# Nanobody substitutions against a Pseudomonas YecA family protein

The target is a YecA family protein from Pseudomonas, possibly a single domain of it. The site spans helices, strands and loops, and mixes many acidic side chains with several hydrophobic ones.

Target sequence: MSNPITDQELDELGELLFKYGNDDAILDVSELDGFVNALCSSPHLLLPSEWLPEVSGGKLPRFKSKAQAQRYTDLIIKFYNTVAIMLSEATDELNLFFEVRDTAQGEIVVLEEWCFGYMRGVRLGRWTELPAQLQKYLDAIALHGSEENFSVLDKMSLEEHQATVPLVVDAVHVLYLYQRQQRLG

Starting binder, a nanobody (VHH): EVQLVESGGGLVRAGGSLRLSCAASLRSDNIFIKFMGWFRQDPGKEREFVAAIRLSNGFTSYPDSVKGRFTISKDNARNAVYLQMNNLKPEDTAVYYCAVSLHPRSLGGDYDYWGQGTQVTVSS

The two are predicted to dock like this:
Amino acid sequence: MSNPITDQELDELGELLFKYGNDDAILDVSELDGFVNALCSSPHLLLPSEWLPEVSGGKLPRFKSKAQAQRYTDLIIKFYNTVAIMLSEATDELNLFFEVRDTAQGEIVVLEEWCFGYMRGVRLGRWTELPAQLQKYLDAIALHGSEENFSVLDKMSLEEHQATVPLVVDAVHVLYLYQRQQRLG
Amino acid sequence: EVQLVESGGGLVRAGGSLRLSCAASLRSDNIFIKFMGWFRQDPGKEREFVAAIRLSNGFTSYPDSVKGRFTISKDNARNAVYLQMNNLKPEDTAVYYCAVSLHPRSLGGDYDYWGQGTQVTVSS
Repeated sequence: MSNPITDQELDELGELLFKYGNDDAILDVSELDGFVNALCSSPHLLLPSEWLPEVSGGKLPRFKSKAQAQRYTDLIIKFYNTVAIMLSEATDELNLFFEVRDTAQGEIVVLEEWCFGYMRGVRLGRWTELPAQLQKYLDAIALHGSEENFSVLDKMSLEEHQATVPLVVDAVHVLYLYQRQQRLG
Repeated sequence: EVQLVESGGGLVRAGGSLRLSCAASLRSDNIFIKFMGWFRQDPGKEREFVAAIRLSNGFTSYPDSVKGRFTISKDNARNAVYLQMNNLKPEDTAVYYCAVSLHPRSLGGDYDYWGQGTQVTVSS
């Protein structure tokens, strides 16, 4: 018996996030995945009533119907629960929803939406200073997820950009385990 | 970093159609355009959002004033977008600007690079 979000539900979720989005909202599944991963890795776990407003940019969307409002909320919560289970049970590999683009050089991973969402979750979760040894992991995510770093990113080659992918992936598990241990502690 | 070239503007009678084109030229292969959009502006007025498309998945957004008449589409291989404008009205007369956003949260107002504009004139 499985409760993970399906591919069809992910497509529907992506459509709803964009349809009911605004300039301050989370507009796609990649950004939502980063956000939820950070929420699950926060020093204090937030209730849905505390983080759901951030998904819609702090504004109540003008839903076409009550059914659409319910479906929007239900899919976001189902996505959150899928990520929370993955993080609690993961041993070696995480299923992260990075955007992928085809180029002349093949498929490349696009980190910006995911990392922007993660850093939004860090802010909402009110993360405190990390031990120096762990700061490099958060810095790897922040490189791609903070507006102040756009000029740095613009100067990176594609190869340099892609070389940061493994550190971002590693950061998710490392930061999750550290913060979970602190909460239990 | 990004240069935008619009084309396709002109004079058309009310009820007619025009197709605008915008091609983006990128200086670096590490620039990932998130959104391309069209805006329009009458002299002395604020710039008005007309259409946007998210390049990764093709999802589109339109204000009510053009919904059903205008269609934005993309060609990712050329980093280009097109605006098909049907059933044009005199109030659609404006300079039309293509714009590009490199940021995840730029739907209606936070575009980074802008074209020089192309005139669309709809006569009654």

All structures and outcomes here come from a structure prediction model, and none has been tested experimentally. Residues are numbered sequentially along each chain, without an antibody numbering scheme. Each round alters the best binder so far, called the reference, and is compared with it.

## CDR1 and the far end of CDR3

Round 1 makes F32→K in CDR1, and the binder is predicted to bind far more weakly. The phenylalanine rests against target I108, V110 and H161, whereas the lysine variant cannot be placed reliably. A charge probably suits this largely nonpolar patch poorly. The starting design remains the reference.

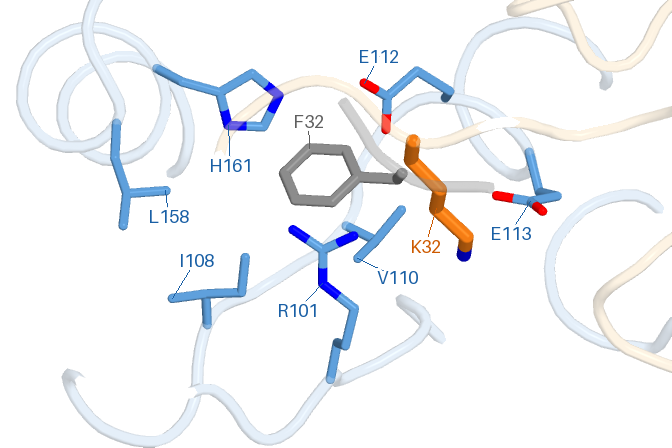
F32→K, with the old side chain in gray, the new one in orange, and target residues including I108, V110 and H161 in blue. The close-ups each come from a single predicted structure, whose polar contacts are dashed; some don't hold up in repeat predictions, and the text doesn't count them.

In round 2, D29→P in CDR1 ranks higher and becomes the reference. Neither residue does much directly: aspartate grazes target L158, and proline grazes target Q105. The binder shifts, bringing its N30, R54 and N57 against target L158, L27 and F18 respectively, while its F35 and R54 leave F18. Proline may act by restricting the loop, but the contacts give no clear explanation.

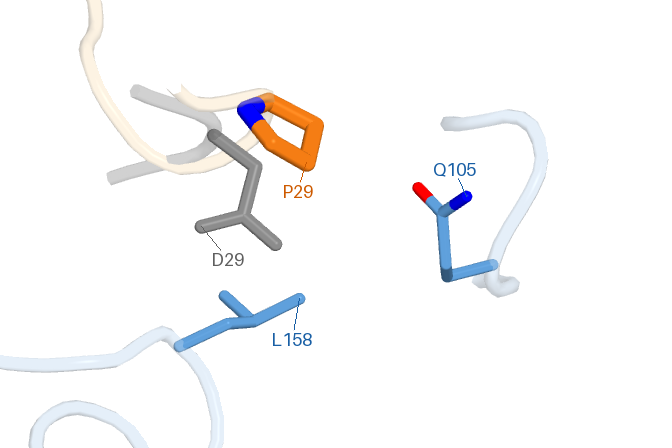
D29→P beside target Q105 and L158.

With G108→R in CDR3, round 3 sends computed binding sharply up, and the substitution is carried forward. Glycine only brushes target D23 in the reference, while the arginine hydrogen-bonds to it through the binder's backbone. The pose moves again, so that binder F35 meets target F18 and L27, and binder R54 returns to F18. Positive charge suits an acidic site, but this arginine shows no salt bridge, so the gain may owe as much to loop shape.

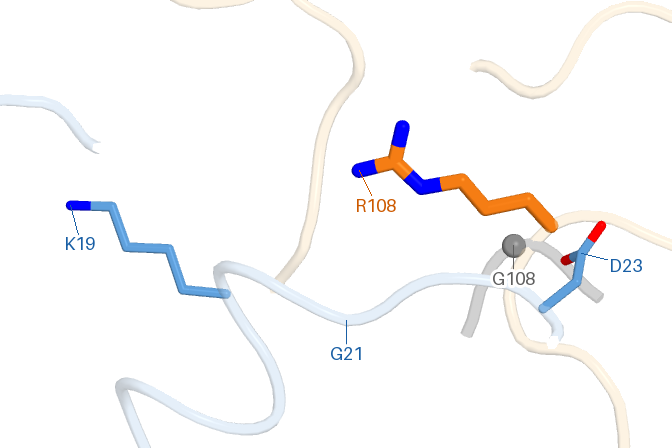
G108→R near target K19, G21 and D23, with the old binder overlaid on the new pose.

## CDR2 and the helix bearing target F18

Round 4 tries F59→S, which gives a far poorer predicted binder. The ring lies along target G14, E15 and F18, and serine reaches only F18. Binder S61 also loses its hydrogen bonds to the backbone of target F18 and K19. A glycine leaves a shallow hollow on a helix, and phenylalanine plausibly covers the one at G14.

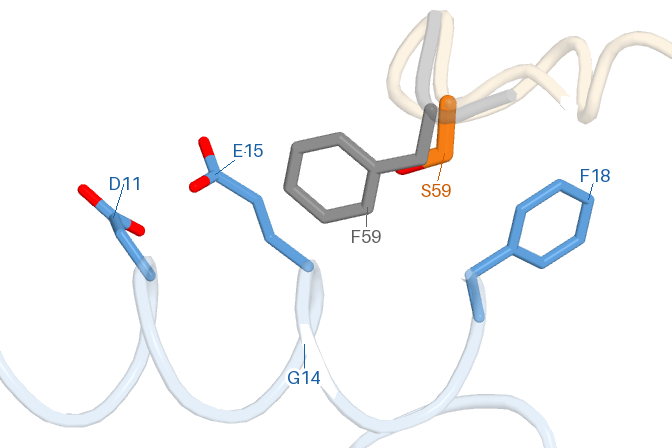
F59→S against target D11, G14, E15 and F18.

S61→V, in round 5, is predicted to be harmful. Serine touches target F18 and hydrogen-bonds to the backbone of F18 and K19. Valine has no hydroxyl and makes no lasting contact, and the binder shifts, taking its F35 off target F18 and L27. A small polar side chain seems to fit better here.

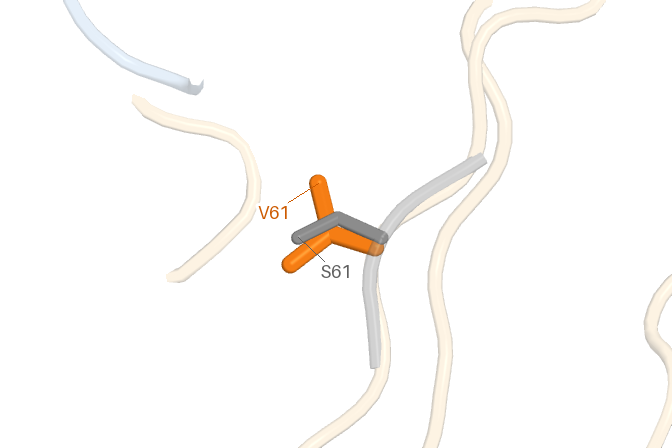
S61→V with the old binder overlaid on the new pose and no target residue near enough to draw.

## The acidic surface and its rim

Computed binding goes down in round 6 with H103→N in CDR3. Histidine hydrogen-bonds to target E112 and D154 and leans on E112 and F150. Asparagine exchanges all of this for a hydrogen bond and packing with target E147. Polarity alone appears insufficient, perhaps because the shorter amide cannot link the two acids as the ring does.

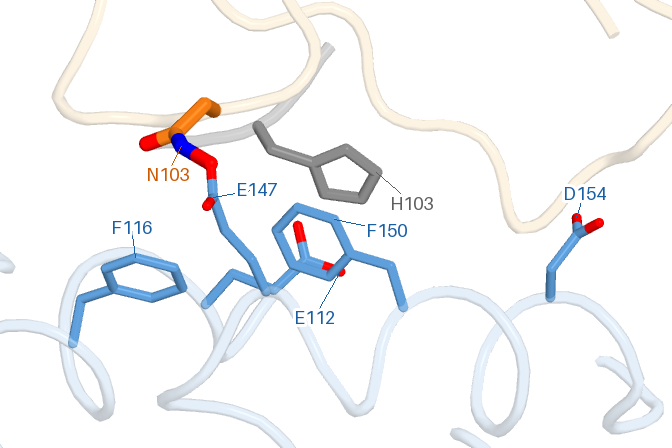
H103→N among target E112, F116, E147, F150 and D154.

Round 7 combines S56→R/R105→Q, and the pair ranks lower. In CDR2, a serine hydrogen bond to target E99 gives way to arginine salt bridges with target D28, E99 and E113. In CDR3, the arginine lying on target F150 becomes a glutamine that only skims target D23 and F116. The pose shifts, and binder F35 loses its packing. Neither substitution can be blamed alone, but added salt bridges clearly do not guarantee a better prediction.

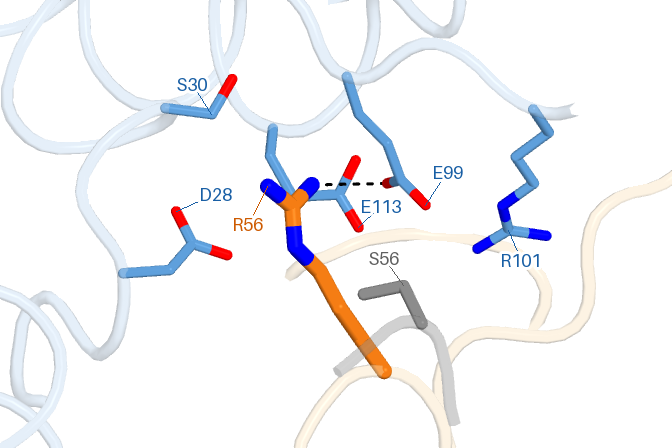
S56→R near target D28, E99, R101 and E113.

In round 8, the CDR1 variant N30→S is predicted to bind more weakly. Asparagine sits against target S157, while serine hydrogen-bonds to the backbone of target M156. Binder R54 and S56 even gain packing on target E113 and E99 respectively, so the contacts do not readily account for the decline.

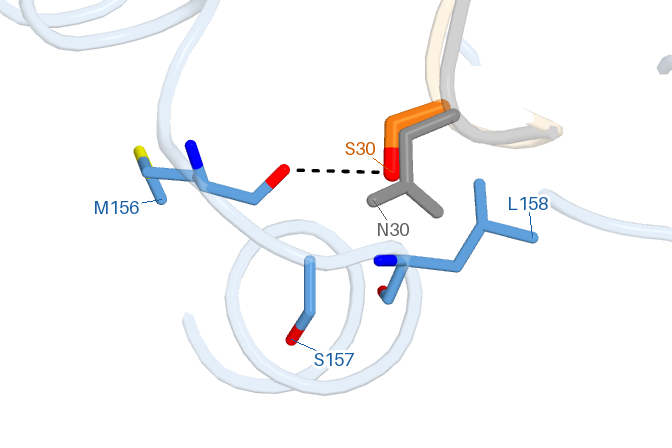
N30→S beside target M156, S157 and L158.

Round 9 makes H103→I, and computed binding falls steeply. Isoleucine keeps contact with target F150 and adds F116 and E147, but cannot form the histidine's hydrogen bonds to target E112 and D154. The binder also moves. As with asparagine, losing the link between those acids is a likely cause, and hydrophobic packing does not appear to compensate.

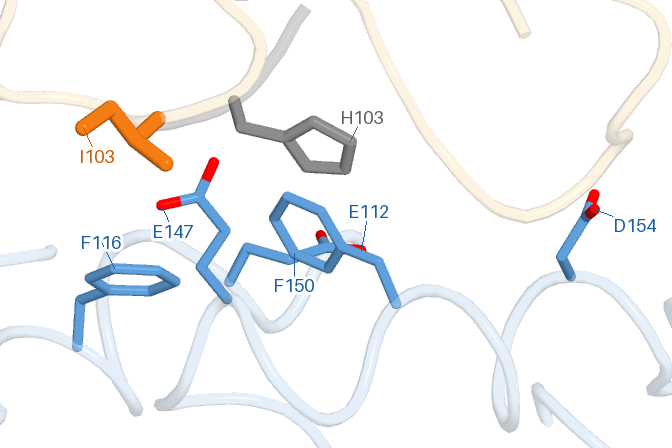
H103→I among target E112, F116, E147, F150 and D154.

S56→N in round 10 is predicted to be harmless but no help, so the reference keeps serine. Both side chains hydrogen-bond to target E99, and asparagine also rests against it. Either small, neutral polar residue seems able to do this job.

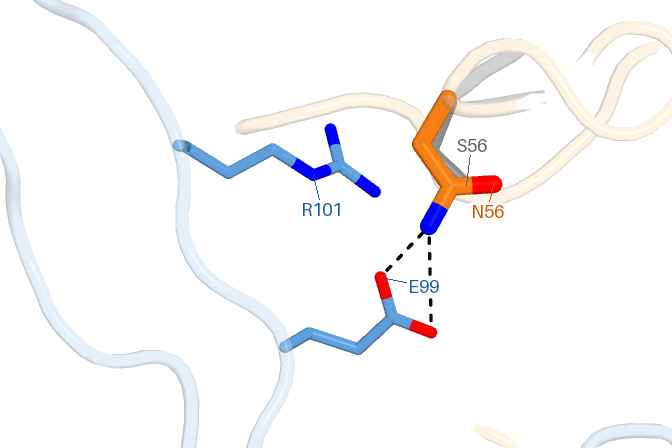
S56→N next to target E99 and R101.

With R105→D, round 11 yields a much poorer predicted binder. The arginine's packing on target F150 disappears and the pose changes. Aspartate forms a salt bridge with target R120 but also lies close to target E31. Lost packing would fit the earlier glutamine variant too, and here repulsion from the acidic surface probably adds to the cost.

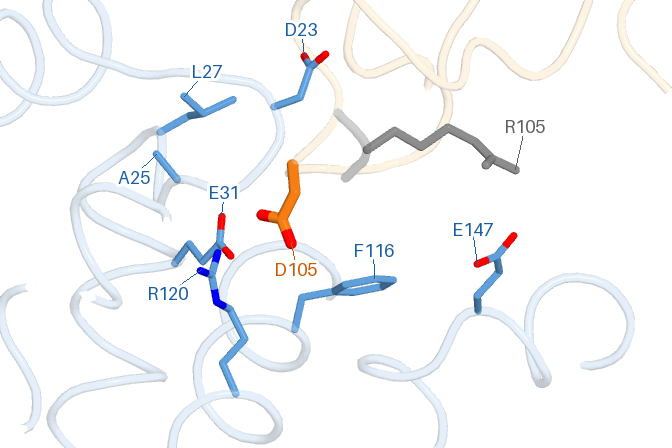
R105→D with surrounding target residues including E31, F116 and R120.

## Hydrophobic side chains of CDR1 and CDR2

Round 12 introduces F59→W, which ranks far lower. Tryptophan keeps target F18 but leaves G14 and E15 for target G21, N22 and L27, with a hydrogen bond to D23. Binder F35 meanwhile loses its contacts with target F18 and L27. Taken with the serine result, this suggests that the helix selects for phenylalanine's size and shape, and that a larger aromatic ring is no substitute.

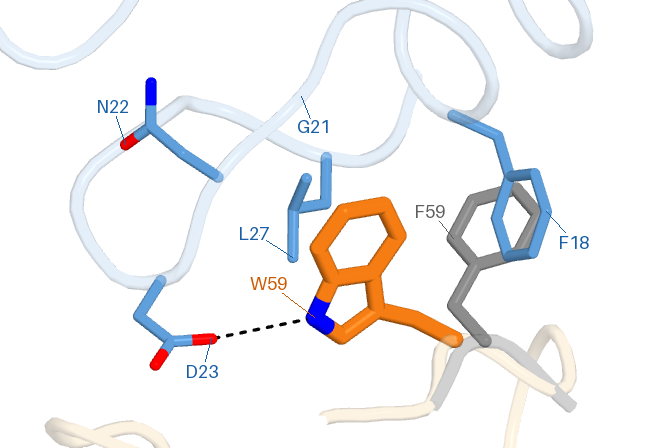
F59→W near target F18, G21, N22, D23 and L27, with the old binder overlaid on the new pose.

In round 13, I33→K in CDR1 is predicted to be very harmful. Both residues make only glancing contact with target R101, so direct interactions explain little. The binder shifts, its F32 losing target T103 and I108 and its F59 losing target G14. Isoleucine may support the loop shape that presents neighboring F32.

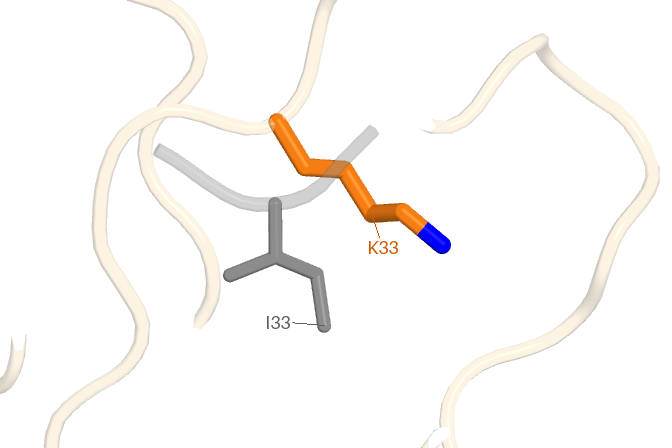
I33→K, with no target residue close enough to be shown.

Round 14 pairs N30→F/F59→R, and computed binding drops a long way. Phenylalanine at binder position 30 keeps target S157 and adds L158. Arginine at 59 still lies along target G14, E15 and F18, and gains a hydrogen bond to the backbone of target D11. Binder S61, however, loses its hydrogen bonds to the target backbone. The result fits a preference for phenylalanine at 59, though the two effects cannot be separated.

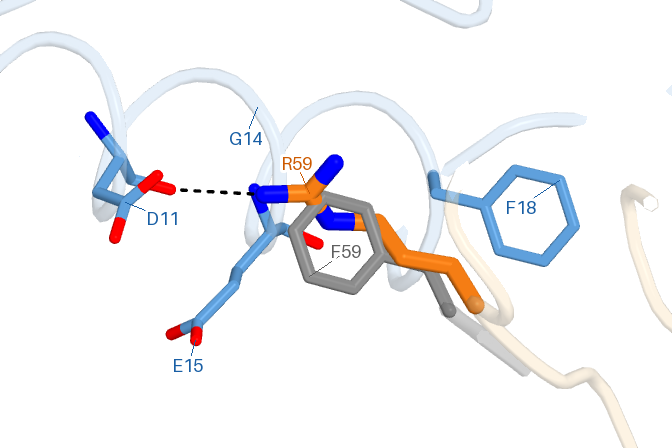
F59→R against target D11, G14, E15 and F18.

## Around target E112 and E113

The round 15 variant, F59→S/H103→K, is predicted to bind far more weakly. Serine again gives up target G14 and E15 and keeps only F18. Lysine forms a salt bridge with target E147 in place of the histidine's contacts with E112, F150 and D154. F59→S was already very harmful alone in the predictions, so this shows only that lysine does not rescue it.

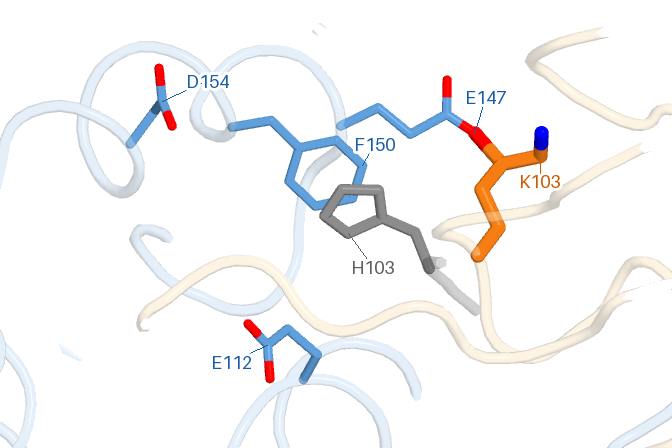
H103→K among target E112, E147, F150 and D154.

The round 16 variant, P29→D/R54→K, is predicted to bind more tightly and becomes the reference. Proline had no lasting contact, and the restored aspartate only grazes target Q105 and L158. In CDR2, lysine keeps the arginine's packing on target F18 and D28 and its salt bridges to D28 and E113, but loses the bridge to E99 and sits near the like charge of target R101. Elsewhere, binder F59 reaches target D11, binder N30 hydrogen-bonds to the backbone of target D154, and the backbone of binder L107 bonds to target D23. These gains may explain the rise, but neither substitution can be credited separately.

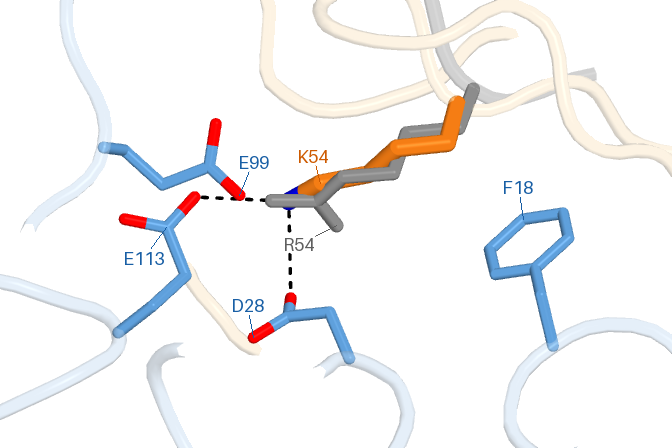
R54→K with target F18, D28, E99 and E113.

Round 17 makes P104→M in CDR3, leaving computed binding about level, and proline stays. Methionine keeps the packing on target E112, E113 and F116, reaches target E31, and hydrogen-bonds through its backbone to E112. The shared nonpolar packing may be what counts, since the extra contacts bring no evident benefit.

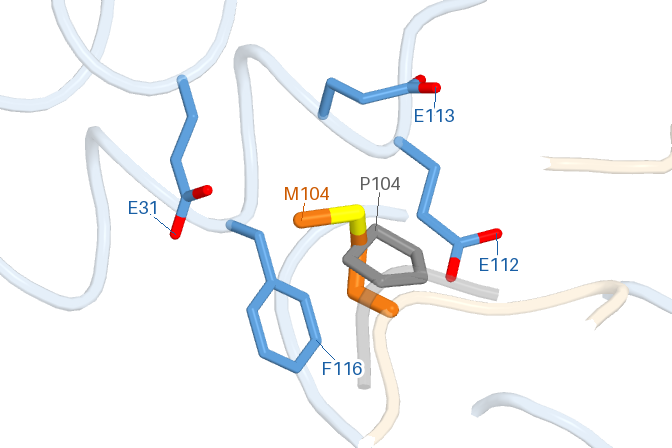
P104→M against target E31, E112, E113 and F116.

In round 18, K34→V in CDR1 ranks lower. Lysine lies against target E112 and E113 and forms salt bridges with both, whereas valine scarcely reaches E113. The backbone bond from binder L107 to target D23 also goes. The salt bridges appear to be worth more than relief from the nearby positive charge of target R101.

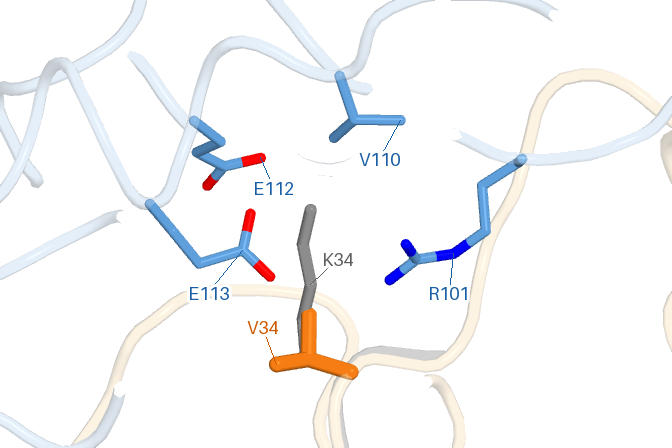
K34→V near target R101, V110, E112 and E113.

## The whole interface

The best design is the reference from round 16, which ranks far higher than the start and has a confidently predicted interface. Because binder position 29 returns to aspartate, its net substitutions are R54→K/G108→R.

Final sequence: EVQLVESGGGLVRAGGSLRLSCAASLRSDNIFIKFMGWFRQDPGKEREFVAAIKLSNGFTSYPDSVKGRFTISKDNARNAVYLQMNNLKPEDTAVYYCAVSLHPRSLRGDYDYWGQGTQVTVSS

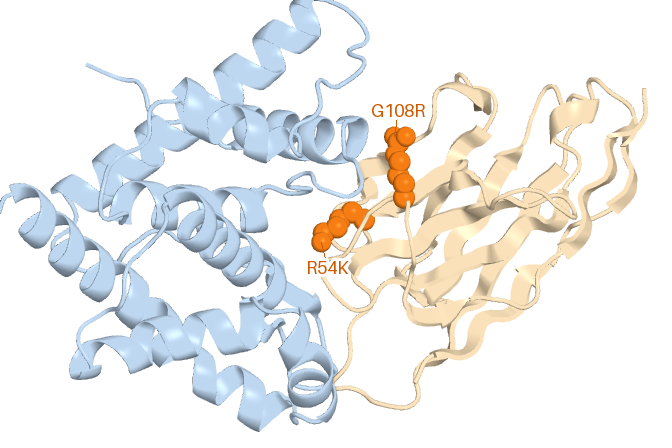
The final complex, with the target in pale blue, the binder in pale orange and the side chains that differ from the start as orange spheres.

The predictions favor two phenylalanines on the binder: F32 on the patch around target I108, and F59 along target G14, E15 and F18. Beside F59, they favor a small hydrogen-bonding residue, binder S61, against the target backbone. Binder F35 and L107 add packing near target L27, though neither is varied here.

On the acidic surface, they favor well-placed positive charge, with binder K34 at target E112 and E113, and binder K54 at target D28 and E113. Binder H103, linking target E112 and D154 beside F150, is preferred over every replacement tried. Arginine is favored at binder position 105, against target F150, and at 108, where the backbone meets target D23. Binder position 56 accepts serine or asparagine, and 104 accepts proline or methionine.

The predictions disfavor lysine at binder positions 32 and 33, aspartate at 105, valine at 34 or 61, serine at 30, and a smaller or larger side chain at 59. They also argue against judging a substitution by its new contacts alone, since several variants gain a salt bridge or hydrogen bond, lose contacts elsewhere and rank lower.